The surface our binder covers is a largely helical stretch in the second half of a winged helix-turn-helix domain-containing protein from Marinobacter. It offers a long strip of nonpolar side chains, with charged ones along the edges. The binder is an 87-residue miniprotein with three helices.

Here is the target: MSSTQIVLTAGKTQCQLIVEHVTATGGITSWEAINHYGITRLAARIHDLNNTGRAMKAEDIGDGYVRYVPDHKARADYYRVSINNLMYLGSPSEIAQKLPRLTEKFVQNLRLTITKPAQLSLV

And here is the starting binder: MSEVDIILEILKSLPGASALTVQKLTIPLIDVLYAEVKKEYKKVKKKAKKGSKKAKEEAKEIKGQLEEIKVFSDNLKKQTKKYIKSQ

The structures and binding effects we will discuss are all computed, with nothing measured, and they may be mistaken.

At the start, binder helix 2 lies along the target's L99, P100, T103, F106, V107 and I114. Helix 3 reaches the target's I83, M87, P92 and L110, among others, and helix 1 meets its E104 and R111. In each round, a script makes one swap in the running best, and we compare the two.

We begin with A17Y, in the binder loop after helix 1, and predicted affinity for the target increases. The alanine touches only the target's P100, while the tyrosine keeps that contact and reaches Q97 too. Aromatic rings sit well against proline, and the extra surface covered probably outweighs a contact lost between binder I30 and target F106. We carry Y17 forward.

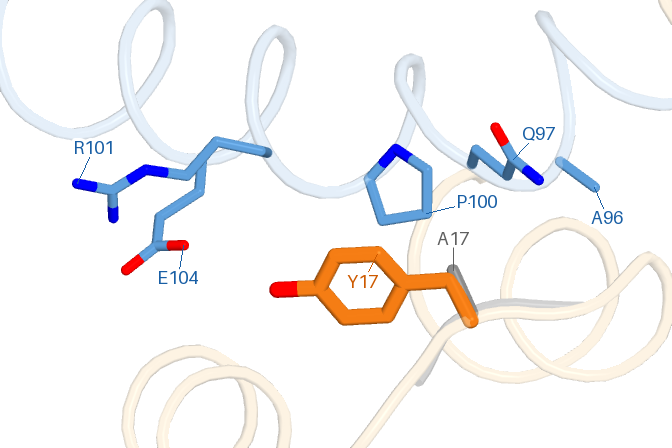
A17Y near the target's Q97 and P100, with the old side chain in gray, the new one in orange and target residues in blue. Here and below, any dashes link polar atoms that lie close in one sampled model; the text counts only contacts that most of the models share.

Next is E40T, in helix 2. According to the prediction, it makes the binder much worse at holding the target. The glutamate only grazes the target's T115, and the threonine has no lasting contact. So small a change hardly explains the loss, though threonine's branched side chain is less suited to a helix. We keep E40.

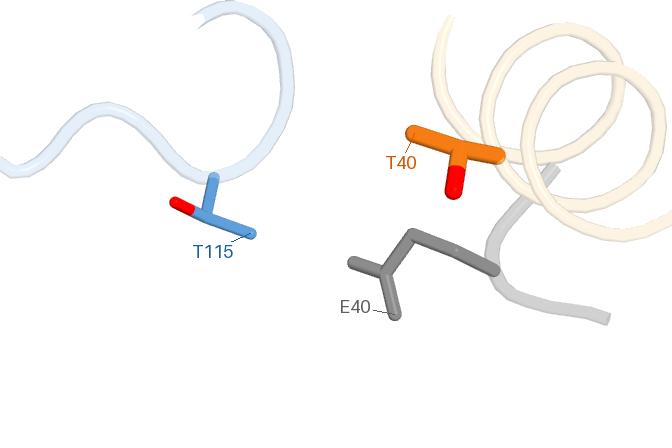
E40T beside the target's T115.

With Q79H, in helix 3, predicted binding comes out weaker than for the running best. The glutamine rests against the target's M87. Histidine does too, and adds Y88, while binder I30 regains target F106. More contact does not guarantee a better fit, and perhaps the rigid ring adapts less well here than a flexible amide. Q79 stays.

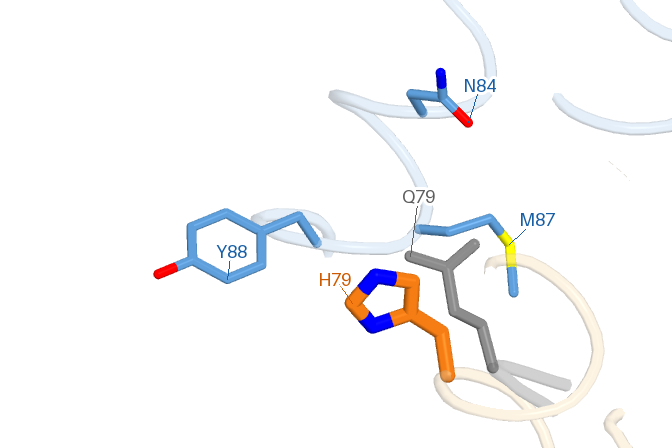
Q79H with the target's N84, M87 and Y88.

Now S2E, at the binder's N-terminus, and computed affinity falls sharply. Serine hydrogen-bonds to the target's R111, whereas the glutamate variant cannot be placed reliably on the target. You might expect an acid to suit arginine, but binder D5 and E36 already pair with R111, so more negative charge may crowd the spot. We leave S2 in place.

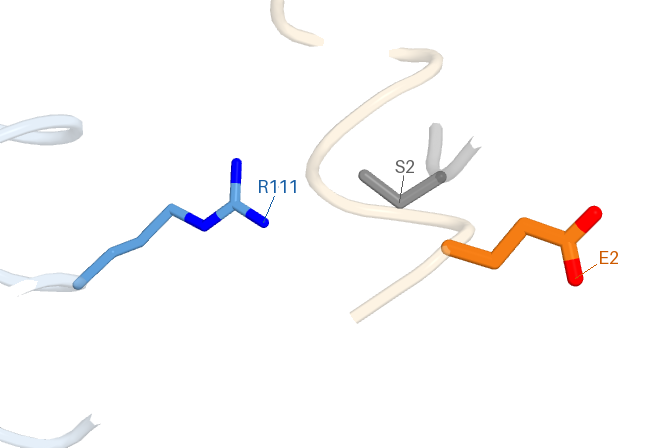
S2E next to the target's R111.

L29F, in helix 2, is predicted to leave the binder far less able to hold the target. Leucine sits against the target's V107, and with phenylalanine there is no dependable bound arrangement. Both are hydrophobic, so I suspect shape: a broad, stiff ring may not fit where the helices meet. We keep the leucine.

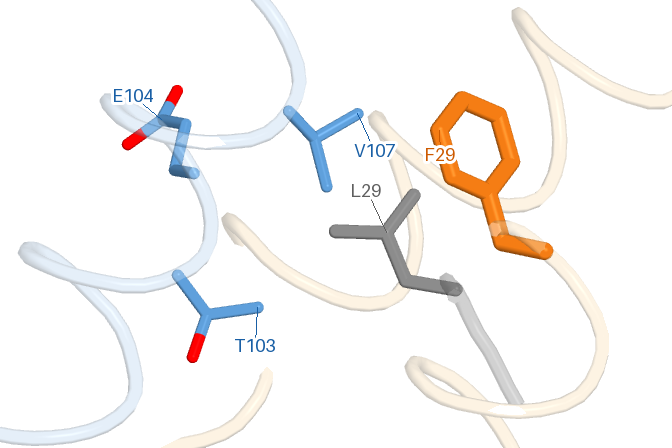
L29F among the target's T103, E104 and V107.

With S18N, modelled binding comes out much weaker than for the running best. This loop serine just brushes the target's A96, and the asparagine variant has no trustworthy placement. The contacts offer little explanation, although a small serine could matter to the turn into helix 2. The swap is dropped.

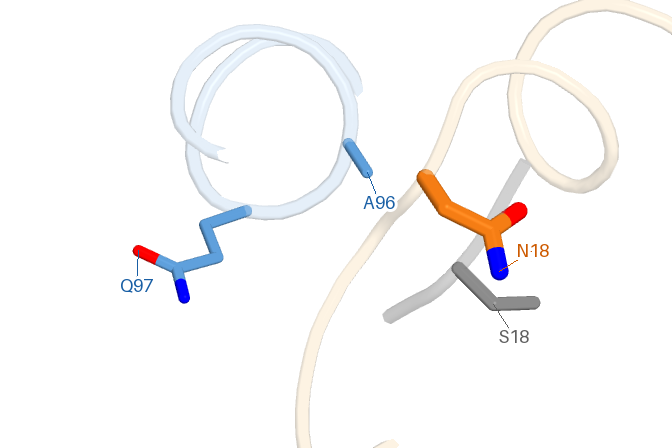
S18N near the target's A96 and Q97, with the variant overlaid on the earlier design's pose.

After Y83W, near the end of helix 3, predicted affinity decreases steeply. Tyrosine lies against the target's P92, I95 and A96, and tryptophan loses A96. Elsewhere, binder Y17 gains the target's A96 and L99, and binder K12 forms a salt bridge with E104. But binder T21 and V22 come away from P100, and V22 from L99 as well. The larger ring seems to disturb how helix 2 is seated, and we stay with Y83.

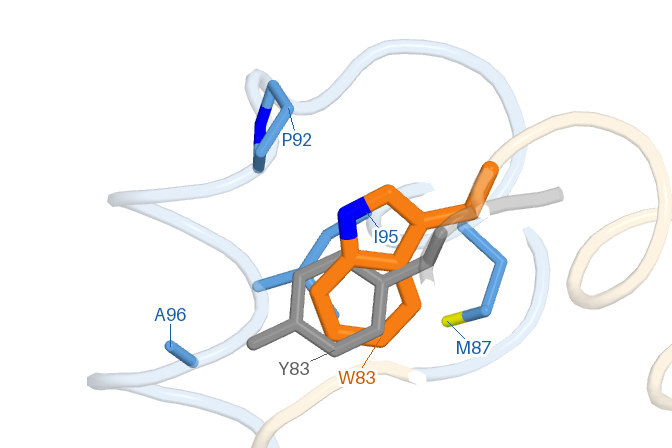
Y83W with the target's M87, P92, I95 and A96.

Our next round is V37T, in helix 2, which by the prediction makes the binder no better or worse at holding the target. Valine and threonine both contact the target's I114, and the variant adds a hydrogen bond from binder Q65 to target T113. Their similar branched shapes probably explain why a hydroxyl is tolerated. With no clear gain, V37 remains.

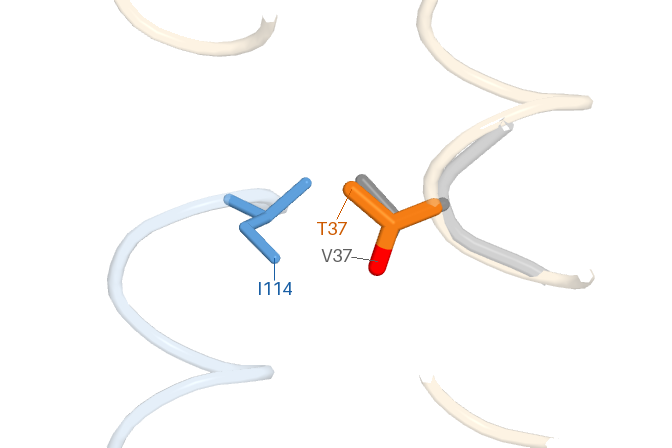
V37T against the target's I114.

With L8R, in helix 1, computed binding is far weaker than for the running best. Leucine lies against the target's E104 and Q108, presumably along their carbon stems. Arginine could in principle pair with E104, yet the variant finds no convincing position. It may spoil a nonpolar fit while bringing positive charge toward the target's R111. We keep L8.

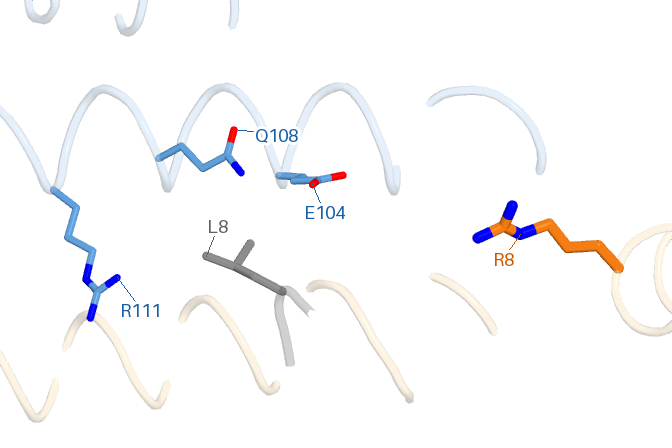
L8R near the target's E104, Q108 and R111, with the variant overlaid on the earlier design's pose.

One turn along comes L11A, and expected affinity decreases greatly. The leucine makes only glancing contact with the target's P100, but with alanine the bound arrangement becomes uncertain. That contact seems too light to account for this, so leucine's bulk may also brace the binder's own helices. L11 is retained.

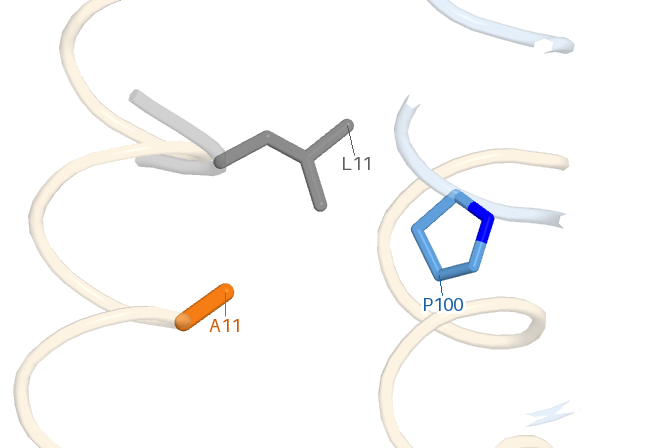
L11A near the target's P100, with the variant overlaid on the earlier design's pose.

Q87E changes the binder's C-terminal residue, and the prediction has it holding the target much less well. Glutamine skims the target's P92, while glutamate makes no persistent contact. In helix 2, binder T21 and T26 lose the target's P100, and T26 also loses L99. Binder K12, I30 and L33 gain the target's E104, F106 and L110, respectively. Why a terminal charge should rearrange all this is unclear. We keep Q87.

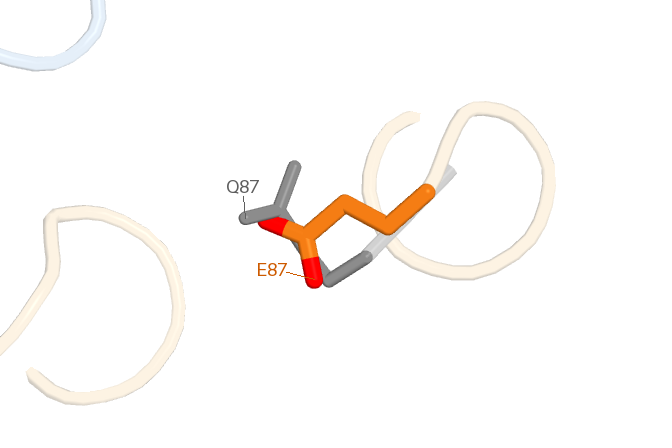
Q87E, with the old binder overlaid on the new pose and no target residue close enough to draw.

With Q23M, early in helix 2, predicted binding comes out stronger than for the running best. Glutamine has no stable partner on the target, but methionine reaches the target's M87. A flexible, nonpolar chain plausibly suits that greasy surface better than an amide, which prefers water.

The surroundings adjust as well. Binder L11 settles against the target's P100 and T103, and binder K12 forms a salt bridge with E104. Meanwhile, binder Y17 and T21 leave the target's P100, and T26 leaves L99. The gain may therefore reflect this whole resettling. The running best now carries both Y17 and M23.

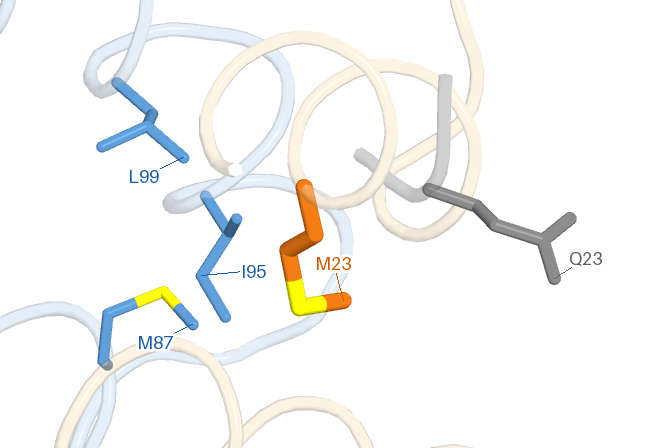
Q23M with the target's M87, I95 and L99, with the old binder overlaid on the new pose.

Following K12L, in helix 1, modelled affinity is maintained. Lysine lies against the target's E104 and pairs with its charge. Leucine gives up the salt bridge but touches both E104 and P100. Binder M23 also gains target I95, and binder E58 pairs with target K116. The nonpolar contact and these additions may offset the lost charge pair. We continue with K12.

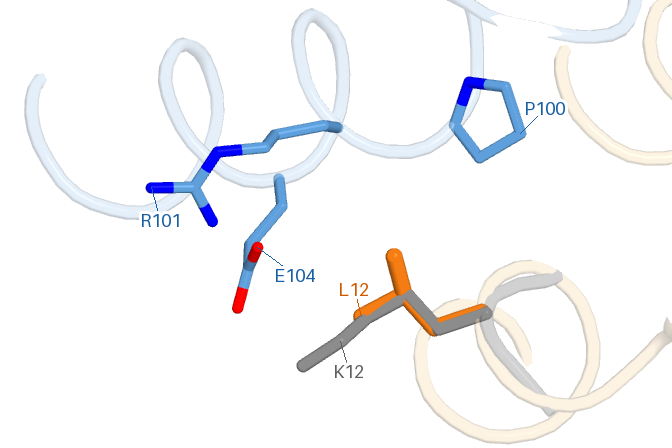
K12L with the target's P100, R101 and E104.

Then K47P, far along helix 2, leaves the binder's predicted hold on the target essentially unchanged. Neither residue keeps up a contact with the target. Binder V22 and M23 pick up target I95, and binder Q65 hydrogen-bonds to target T113, with no net benefit. Proline usually disrupts helices, so it may be tolerated only because it lies outside the binding face. We do not adopt it.

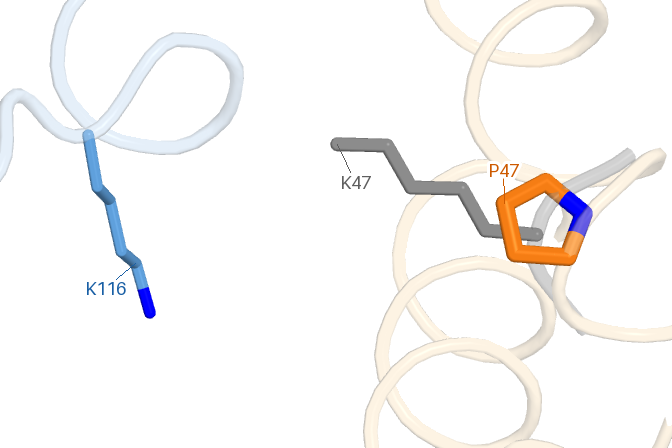
K47P with the target's K116.

With L33W, in the middle of helix 2, computed binding comes out far weaker than for the running best. Leucine nestles among the target's F106, V107 and L110. Tryptophan keeps F106 and L110, loses V107 and reaches R80 and I114, and the whole binder shifts. Helix 1 finds new nonpolar contacts, but binder S2, V4 and D5 all lose the target's R111. The ring appears too large to fit without displacing the binder, so L33 stays.

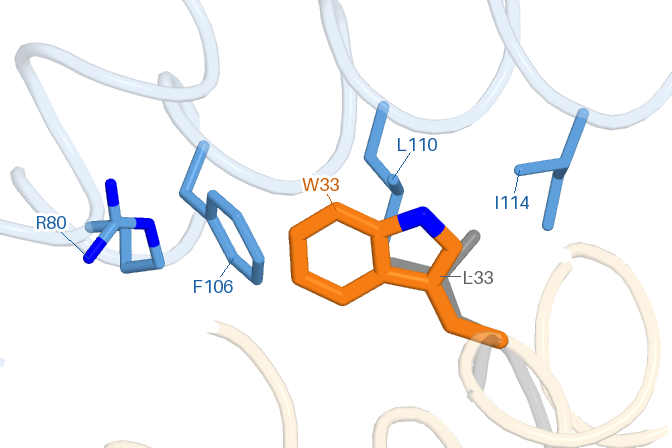
L33W among the target's R80, F106, L110 and I114, with the old binder overlaid on the new pose.

At the same position, L33K lowers predicted affinity drastically. The leucine's fit against the target's F106, V107 and L110 gives way to a complex that cannot be modelled with confidence. Burying a charge among those side chains is probably costly. Together with the tryptophan, this suggests that both size and hydrophobicity matter here. We keep L33.

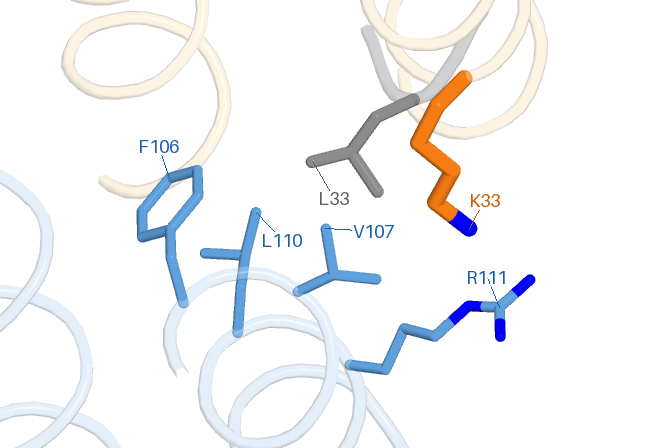
L33K among the target's F106, V107, L110 and R111, with the variant overlaid on the earlier design's pose.

Back in helix 1, L8D is predicted to make the binder much worse at holding the target. Leucine now leans on the target's E104, and the aspartate variant has no reliable docking position. Repulsion from E104 could contribute, but arginine fared badly here too. The simpler inference is that this position needs leucine's nonpolar bulk, and we keep it.

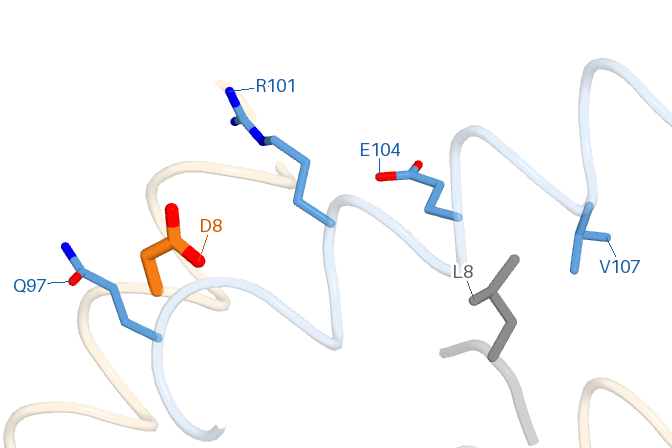
L8D near the target's R101, E104 and V107, with the variant overlaid on the earlier design's pose.

With E58M, in helix 3, expected binding is about equal to the running best. Glutamate is only loosely in touch with the target's K116, whereas methionine rests on I114. Binder E61 and Q65 also gain the target's K73 and L110, respectively. Several binder residues already cover I114, which may be why more nonpolar contact adds little. E58 stays.

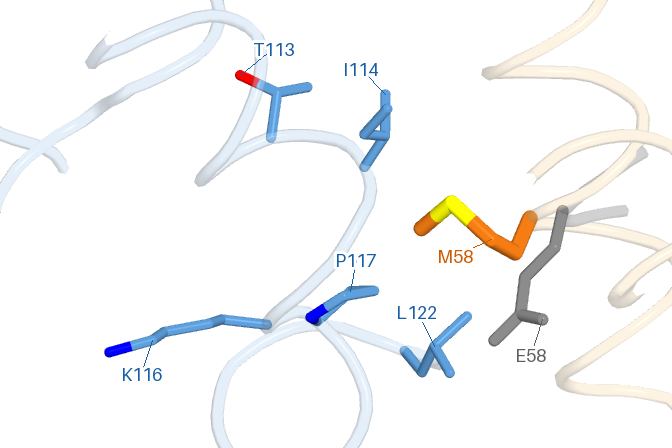
E58M near the target's T113, I114 and K116.

We return to the N-terminus with S2Q, and predicted affinity holds about level. Serine's hydrogen bond to the target's R111 disappears and glutamine finds no regular partner, while binder V22 gains target I95. That hydrogen bond therefore looks dispensable. The earlier loss with glutamate more likely reflects its charge, although it was tried on a different running best. We keep S2.

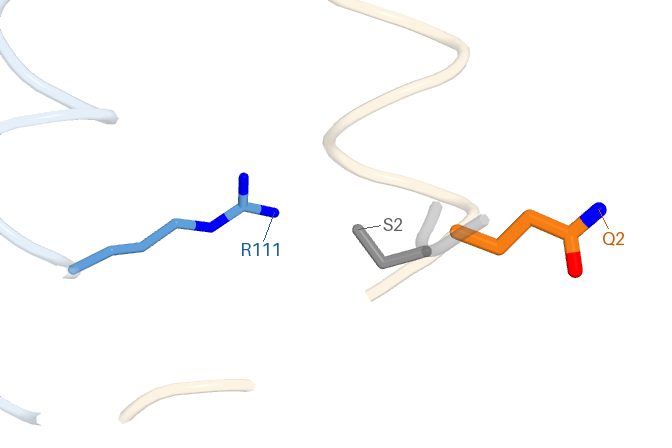
S2Q next to the target's R111.

That leaves the starting binder with A17Y and Q23M as our best design overall. It is predicted to bind much more strongly than the start, and its interface is modelled with confidence.

Here is its sequence: MSEVDIILEILKSLPGYSALTVMKLTIPLIDVLYAEVKKEYKKVKKKAKKGSKKAKEEAKEIKGQLEEIKVFSDNLKKQTKKYIKSQ

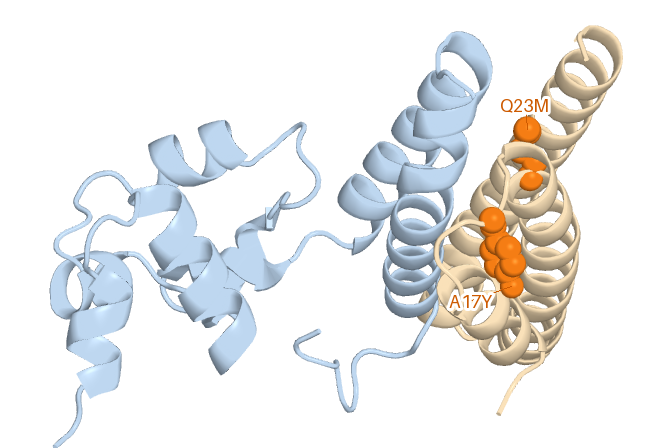
The final complex, with the target in pale blue, the binder in pale orange and the side chains changed from the start as orange spheres.

So what does this target want? The predictions favor a closely fitted nonpolar core. Binder L33 sits among the target's F106, V107 and L110, with L29 against T103, and leucines at 8 and 11 support helix 1 against E104, P100 and T103. Binder V22, I30, I69, F72 and L76 complete that face, though their roles were not tested by swaps.

Around the core, the predictions favor methionine at 23 to reach the target's M87, glutamine over histidine at 79, and tyrosine over tryptophan at 83. They also favor tyrosine over alanine at 17, although its contact with P100 does not last into the final model. Binder D5 and E36 pair with the target's R111, and E68 with R80. There is some freedom at binder positions 12, 37, 47 and 58, and either serine or glutamine serves at 2.

The predictions argue against aromatic rings at 29 and 33, charge at 8 and 33, a small side chain at 11, and glutamate at 2 or 87. They also favor keeping S18 and E40, which shows that a residue can matter even when it has little contact with the target.